Nanobody design against UniProt Q96P44

The target is the protein with UniProt accession Q96P44, possibly a single domain of it: GFDILLGLDVNKKVKKRIQLSPKKIKGYEVTSKVDLSELTSNVFPEGLPPSYVFVSTQRFKVKKIWDLWRILTIDGRPQIAVTLNGVDKILLFTTTSVINGSQVVTFANPQVKTLFDEGWHQIRLLVTEQDVTLYIDDQQIENKPLHPVLGILINGQTQIGKYSGKEETVQFDVQKLRIYCDP

The starting nanobody (VHH), numbered sequentially along its chain, is: EVQLVESGGGVVQPGGSLRLSCAASGFTFSDYALYWYRQAAGIERELIASIYSGGSTNYVDSVKGRFTISRDNSENTMYLQMNSLRAEDTGLYYCARIEYDYVWGSYEYFDYWGQGTLVTVSS

The two are predicted to dock like this:
Amino acid sequence: GFDILLGLDVNKKVKKRIQLSPKKIKGYEVTSKVDLSELTSNVFPEGLPPSYVFVSTQRFKVKKIWDLWRILTIDGRPQIAVTLNGVDKILLFTTTSVINGSQVVTFANPQVKTLFDEGWHQIRLLVTEQDVTLYIDDQQIENKPLHPVLGILINGQTQIGKYSGKEETVQFDVQKLRIYCDP
Amino acid sequence: EVQLVESGGGVVQPGGSLRLSCAASGFTFSDYALYWYRQAAGIERELIASIYSGGSTNYVDSVKGRFTISRDNSENTMYLQMNSLRAEDTGLYYCARIEYDYVWGSYEYFDYWGQGTLVTVSS
């Protein structure tokens, strides 16, 4: 698997920690002054497989639209993104598509609103060649179809915690941000 | 009223150098990635370089090693240093800010462009 927090050097870039006890660190407090970006070729040198699992554990107070994780083309367009829309309290998943280059899947089930309660939540997206399934806190929420995907271009940037369409860092707390591949 | 104004174009011989500037106003400069594009006659605009707010850069293969993109956030200005210029580098050079937003499950793209500055490489 891929640890996106490790891939973006979060442990070196983020100084503030969230501790449970003197010797147990639970996560990172990301401030707006931190830039969590890296060349995609350094994080995913072989790209991503068509099937994978995205897992994140975060809490946030942001009420705007922001990308928890995104992989951009060289000209700054999203190829993959997990987007938290704080205005409508929904989750959007963007991936590549043989039709029109990209596709966006909207998860608007009322249970998705729990992500926006300022508490810790786990998001799991199970991505296959045919569909994507959203789990929140180990509960399956919704399964939605996908058009066939393309591979990603690795010549742009991989980023976490950015406002959609901008380079401004979102203030949020994160424990886990990982990709699991089906080896 | 986003404004992008390019300058520094001119006529130069092969092997020469030019430095282009893009002065930006009407937005918080440091919040955005910025791009240089060029357009030769009869060809669509092509991306040549990008620079992100944290200073990391990307280049297309045809300019790698010859062109350097940079930004000065205190002066709201992006630069393109062009060295070892070739005849095929002739064209109109644009700076750009490309923005997207989600609207009901789709992307809407908003492109902001300058007027361009002409670079001519000829003997």

Every structure and outcome here reflects how a prediction model sees the interface, and none comes from an experiment.

The first variant is A33Q+I98V, in CDR1 and CDR3, and it is less likely to bind than the starting design, by the model. In the starting design, binder A33 rests against target E167, while binder I98 only grazes target D75 and R77. With both replacements the model cannot place the nanobody reliably, so there are no new contacts to compare. Glutamine may be too long for the space that alanine's methyl group fills, but the variant does not separate that effect from the change at 98. The starting design remains the incumbent, meaning the best design so far.

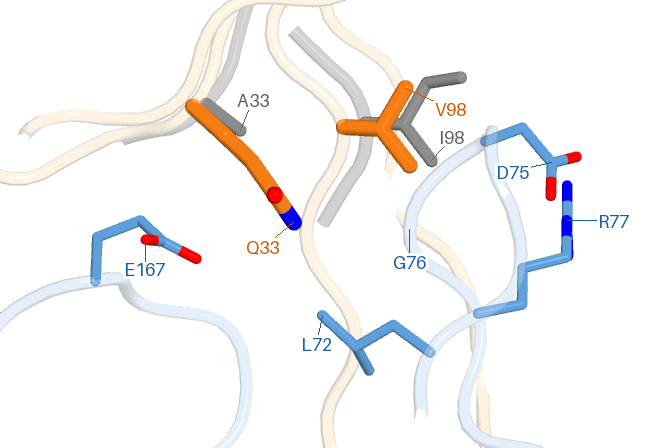
A33Q+I98V is shown near target D75, R77 and E167, with old side chains in gray, new ones in orange and target residues in blue. Here and below, any dashes link polar atoms that lie close in one sampled model; the text follows the consensus of the predictions, so the two can differ.

S50T+I98V, in CDR2 and CDR3, is predicted to be harmless but no help. Binder S50 hydrogen bonds to the backbone of target I74, and threonine keeps both the hydroxyl and the bond. Valine at 98 makes the same faint contact with target D75 and R77 as isoleucine. Elsewhere, binder S53 and Y107 gain hydrogen bonds to target E167 and T83 respectively, and binder Y102 loses its contact with target V104. Both replacements preserve the character of the side chain, which probably explains the flat outcome. Neither is kept.

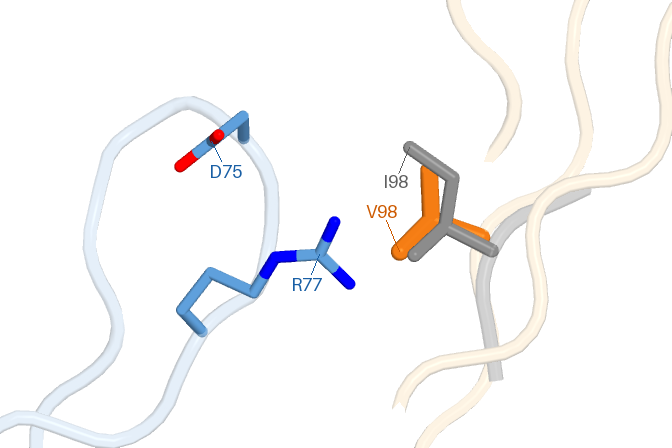
I98V is shown with target D75 and R77.

With I98T alone, the modelled interface improves. Isoleucine offers only hydrocarbon to a target loop that carries the charged D75 and R77, and it hardly engages either. Threonine has a similar branched shape but brings a hydroxyl, which hydrogen bonds to the backbone of target D75. A smaller, more polar side chain plausibly suits this spot better, although the result does not show that this particular bond is required. I98T is carried forward in the new incumbent.

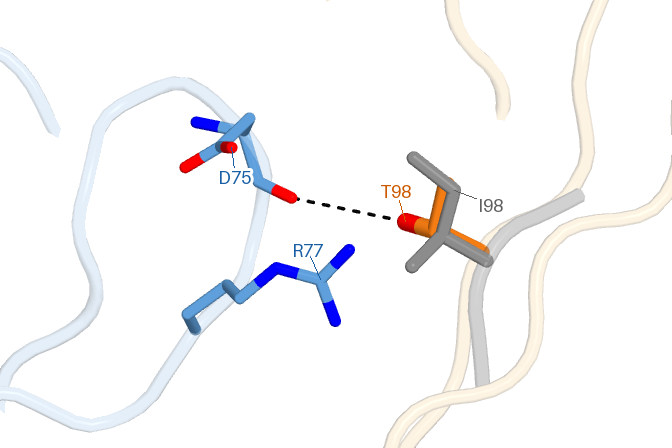
I98T is shown with target D75 and R77.

Next comes N58T+T98V, which is predicted to be harmful. In the incumbent, N58 of CDR2 lies against target I74 and G156 and hydrogen bonds to target Q157 and the backbone of N155. Threonine retains only the contact with I74, perhaps because it lacks the reach of the asparagine amide. Valine at 98 also gives up the bond to the target D75 backbone. Binder Y102 gains hydrogen bonds to target D67 and T83, but these apparently do not make up for the losses. Either replacement could be responsible, and the incumbent keeps N58 and T98.

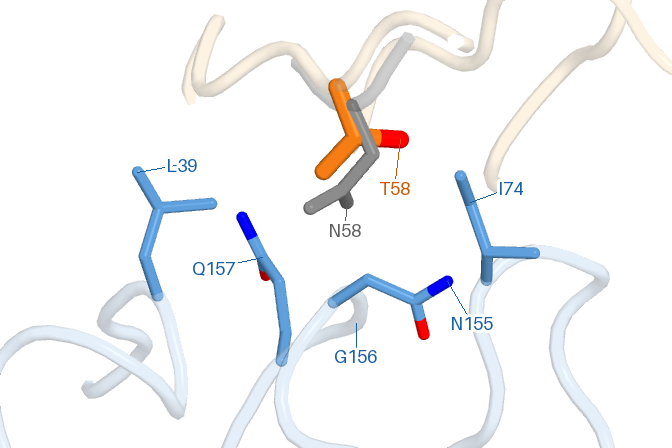
N58T is shown with target I74, N155, G156 and Q157.

T98V+W104H, both in CDR3, leaves the modelled interface about as good as the incumbent's. Neither tryptophan nor histidine at binder position 104 holds a consistent contact with the target here. Valine at 98 again loses the bond to the target D75 backbone, while binder N58 picks up one to the backbone of target G156. The threonine bond therefore seems dispensable in this setting, or its loss is offset elsewhere. The incumbent stays as it is.

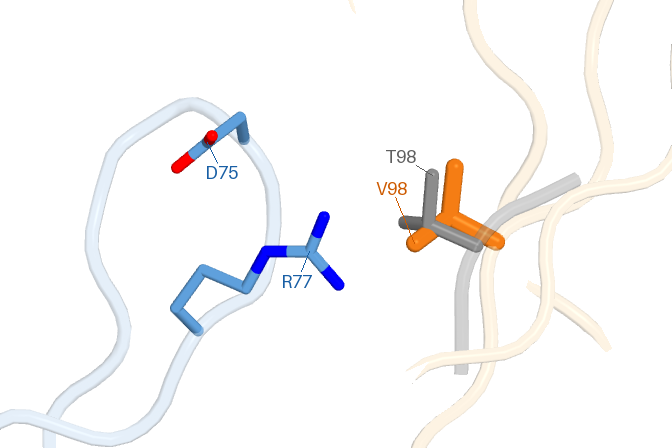
T98V is shown with target D75 and R77.

The variant T98V+Y102W+W104S is neither more nor less likely to bind, by the model. Binder Y102 sits against target I65 and L92, which are hydrophobic strand residues. The larger tryptophan keeps those contacts, extends to target T83 and V104, and hydrogen bonds to target S164. Binder V98 only skims target D75, and serine at 104 has no lasting partner, like the tryptophan it replaces. Binder Y100 gains a bond to the target G165 backbone, but binder A33 and L47 lose their contacts with target E167 and D75 respectively. There seems to be room for a larger ring at 102, with no net benefit in this combination, so nothing is carried forward.

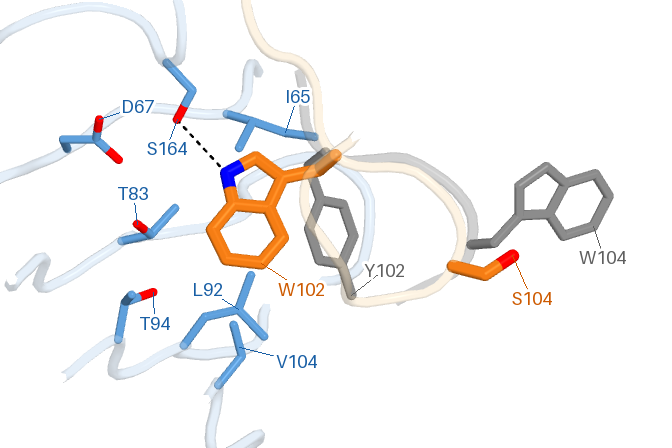
Y102W+W104S is shown with target I65, T83, L92, V104 and S164.

T98V+Y109T, again within CDR3, is predicted to be helpful. Binder Y109 lies against target R77 and P78, whereas the smaller threonine touches only R77, and valine at 98 forgoes the bond to the target D75 backbone. The gains appear at other binder positions: S53 hydrogen bonds to the backbone of target E167, Y100 to the backbone of target G165, and Y102 to target D67. Removing a bulky ring may let the binder's loops settle more favorably. Earlier variants containing T98V bring no improvement, which points toward Y109T, but that replacement is not tested alone. Both enter the incumbent.

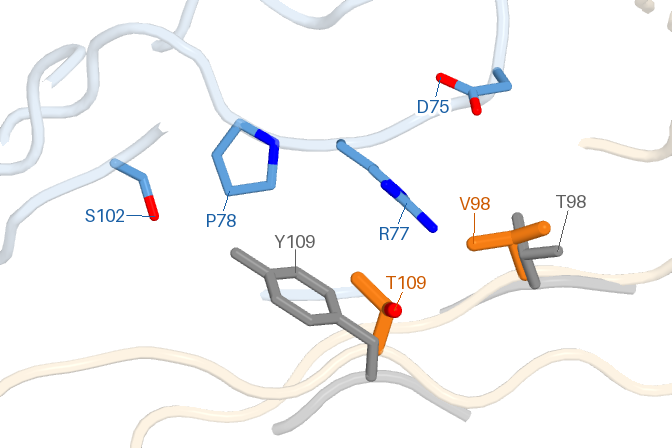
T98V+Y109T is shown with target D75, R77 and P78.

S50A+G54S+V98K makes the nanobody more likely to bind, by the model. In this incumbent, binder S50 only brushes target I74, and alanine does the same. Binder G54 is at the edge of contact with target D35, and serine adds an equally light touch on target Q157. The clearest change is at 98, where lysine forms a salt bridge with target D75, a residue that valine scarcely reaches. The lysine also comes near the positive charge of target R77, which appears to be tolerated.

Around these replacements, binder Y37 gains a hydrogen bond to target D75 and binder Y52 gains one to the target I74 backbone, while binder N58 loses its bond to target Q157. Pairing a long, positive side chain with the aspartate is a plausible source of the improvement, though its share cannot be separated from those of the CDR2 changes. All three replacements are carried forward.

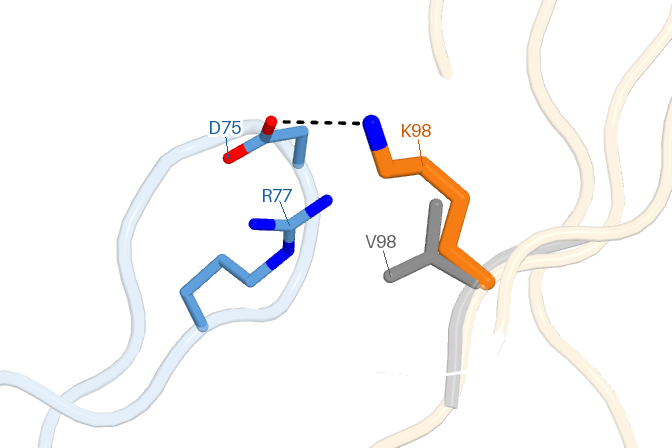
V98K is shown with target D75 and R77.

With D31Y+S53H+G105M, one replacement in each CDR, the modelled interface deteriorates. Tyrosine at 31 keeps the main-chain hydrogen bond to target E167 and rests on target E168, removing a close approach of negative charges. Methionine at 105 lies against target T106, which glycine only grazes. Histidine at 53 touches target D35 and E167 but loses the hydrogen bond that serine makes to E167. That lost bond may matter, as may the loss of glycine's flexibility in CDR3, but the variant cannot distinguish them. The incumbent is unchanged.

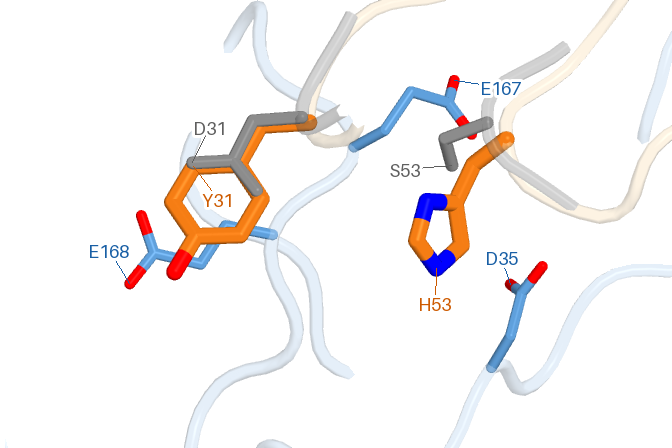
D31Y+S53H is shown with target D35, E167 and E168.

S56Y, in CDR2, is predicted to be helpful. Serine at this position has no stable contact with the target. Tyrosine reaches a target strand, laying its ring against E38 and L39 and hydrogen bonding to E38. Nearby, binder S54 gains a backbone hydrogen bond to target D35 and a further bond to target Q157. Since this is a single replacement, the improvement belongs to it. The likely reason is that tyrosine spans a gap that serine cannot, offering a nonpolar face to the leucine and a hydroxyl to the glutamate. Y56 joins the incumbent.

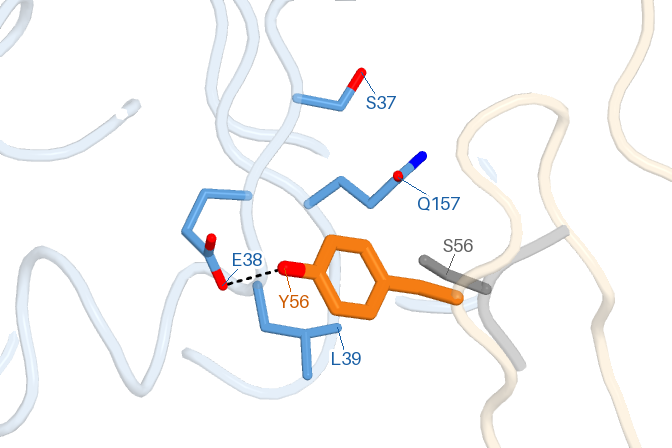
S56Y is shown with target S37, E38, L39 and Q157.

D31N, in CDR1, makes no appreciable difference to predicted binding. Binder D31 forms a main-chain hydrogen bond with target E167 and holds its negative charge close to target E168. Asparagine preserves the main-chain bond, removes the charge and hydrogen bonds to E168. This looks favorable, and the contacts do not explain why it brings no gain. The incumbent retains D31.

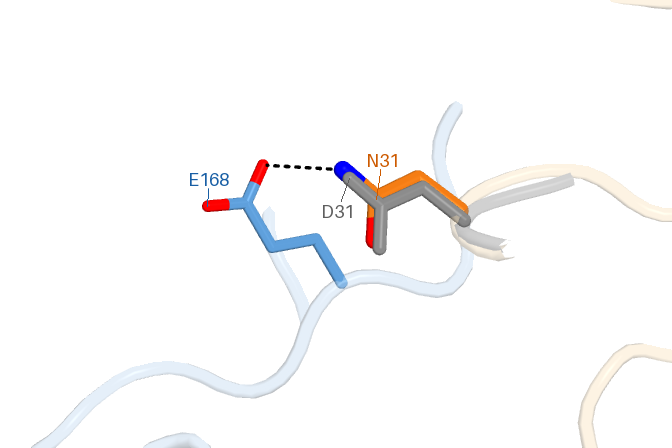
D31N is shown with target E168.

For D31S+A33S+W104P, the modelled interface holds level. Serine at 31 loses the main-chain bond to target E167. Serine at 33 hydrogen bonds to that glutamate through both backbone and side chain, where alanine makes only slight contact. Binder Y32 gains contacts with target E167 and E168, while binder S53 loses its hold on E167. Proline at 104 gives up the contact that tryptophan now makes with target T106. The binder seems to trade one way of holding E167 for another, and the variant is not adopted.

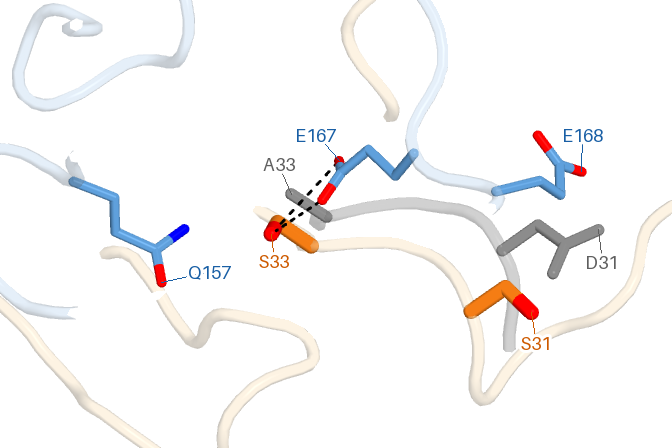
D31S+A33S is shown with target Q157, E167 and E168.

D31S+A33S+Y56H is less likely to bind than the incumbent, by the model. The CDR1 replacements produce much the same rearrangement as before, with binder S33 taking up target E167 as binder S53 lets go, and S33 also bonds to target Q157. Histidine at 56 still touches target L39 but loses both the packing and the hydrogen bond with target E38. Because the same CDR1 pair is tolerated alongside W104P, the shorter side chain at 56 is a reasonable suspect, although the comparison does not isolate it. The incumbent stands.

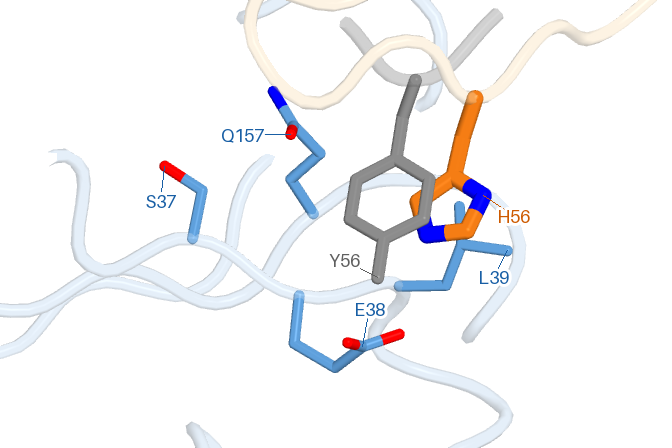
Y56H is shown with target S37, E38, L39 and Q157.

On its own, A33S is predicted to be harmful. The serine again hydrogen bonds to target E167, binder Y32 gains a bond to target E168, and binder E99 forms a salt bridge with target K166. Against this, binder D31 loses its main-chain bond to target E167 and its contact with E168. The added hydroxyl may shift how CDR1 meets this target loop, at a cost that the new bonds do not repay. The same main-chain bond is lost without penalty in D31S+A33S+W104P, so the cost seems to depend on the accompanying residues. The incumbent keeps A33.

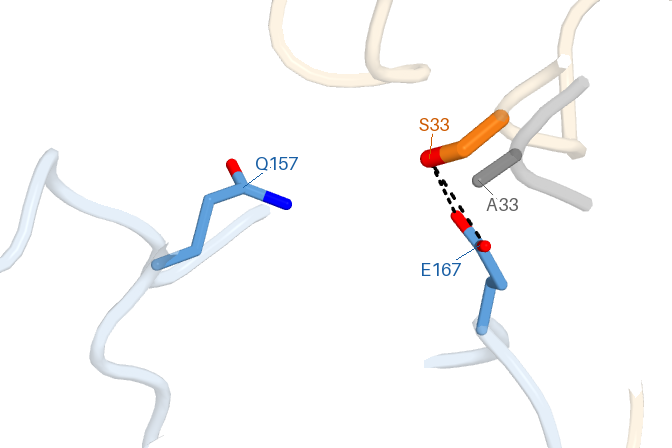
A33S is shown with target Q157 and E167.

N58Y, in CDR2, is predicted to be harmless, with no advantage over the incumbent. Tyrosine keeps asparagine's contact with target I74 but drops the hydrogen bond to the target N155 backbone. Elsewhere, binder Y107 gains a bond to the backbone of target P78 and a contact with target T94, while binder E99 loses touch with target G165. The bond to N155 thus appears not to be essential, and its loss alone is unlikely to explain the outcome of N58T+T98V. The replacement is not carried forward.

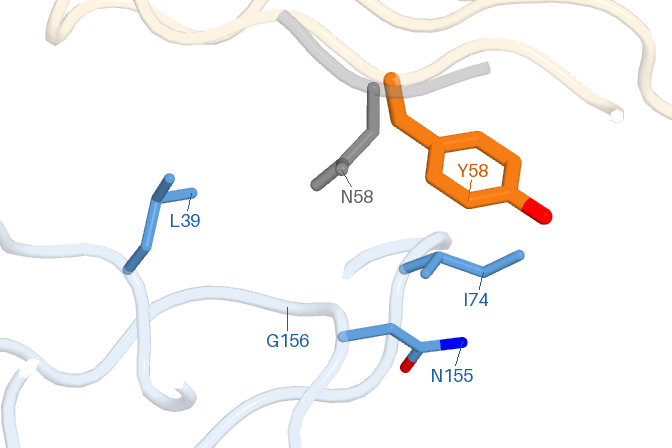
N58Y is shown with target L39, I74, N155 and G156.

The best design overall is the incumbent established by S56Y, which differs from the start by S50A+G54S+S56Y+I98K+Y109T. By the model it is far more likely to bind than the starting nanobody, and its interface is predicted with confidence.

Its sequence is: EVQLVESGGGVVQPGGSLRLSCAASGFTFSDYALYWYRQAAGIERELIAAIYSSGYTNYVDSVKGRFTISRDNSENTMYLQMNSLRAEDTGLYYCARKEYDYVWGSYETFDYWGQGTLVTVSS

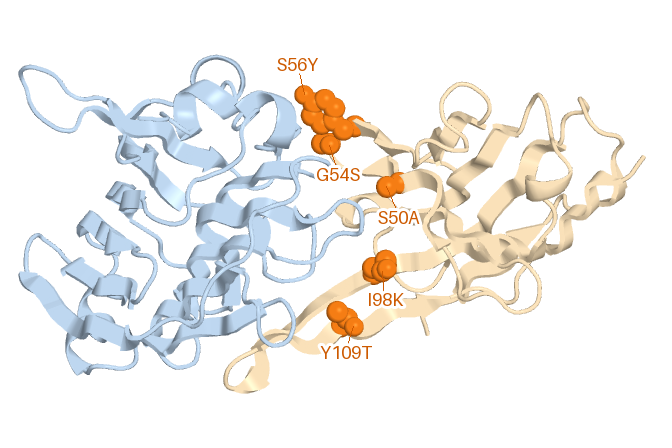
The whole final complex is shown with the target in pale blue, the binder in pale orange and the side chains that differ from the start as orange spheres.

Against this target, the predictions favor a binder that engages the charged loops with well-placed polar groups and covers the strands with aromatic rings. The clearest preferences are tyrosine at binder position 56, reaching target E38 and L39, and a side chain at 98 that can engage target D75. Threonine there helps by itself, valine is workable, and lysine belongs to the best combination. Threonine at 109 beside target R77, alanine at 50 and serine at 54 are also favored, though only as parts of combined variants.

Much of the remaining modelled interface rests on residues present from the start. Binder Y100 hydrogen bonds to target D67 and R70, binder Y102 covers target T83, L92 and V104, binder Y107 lies on target R77 and P78, and binder D111 pairs with target R77. The binder's S53 hydroxyl and D31 backbone hold target E167.

The predictions tolerate asparagine at 31, tyrosine at 58 and, in combinations, tryptophan at 102 and several residues at 104. They argue against enlarging A33 and, less certainly, against histidine at 53 or 56, threonine at 58 and methionine at 105, each seen only alongside other replacements. Extra contacts do not reliably improve predicted binding, particularly around target E167, where new bonds tend to displace existing ones.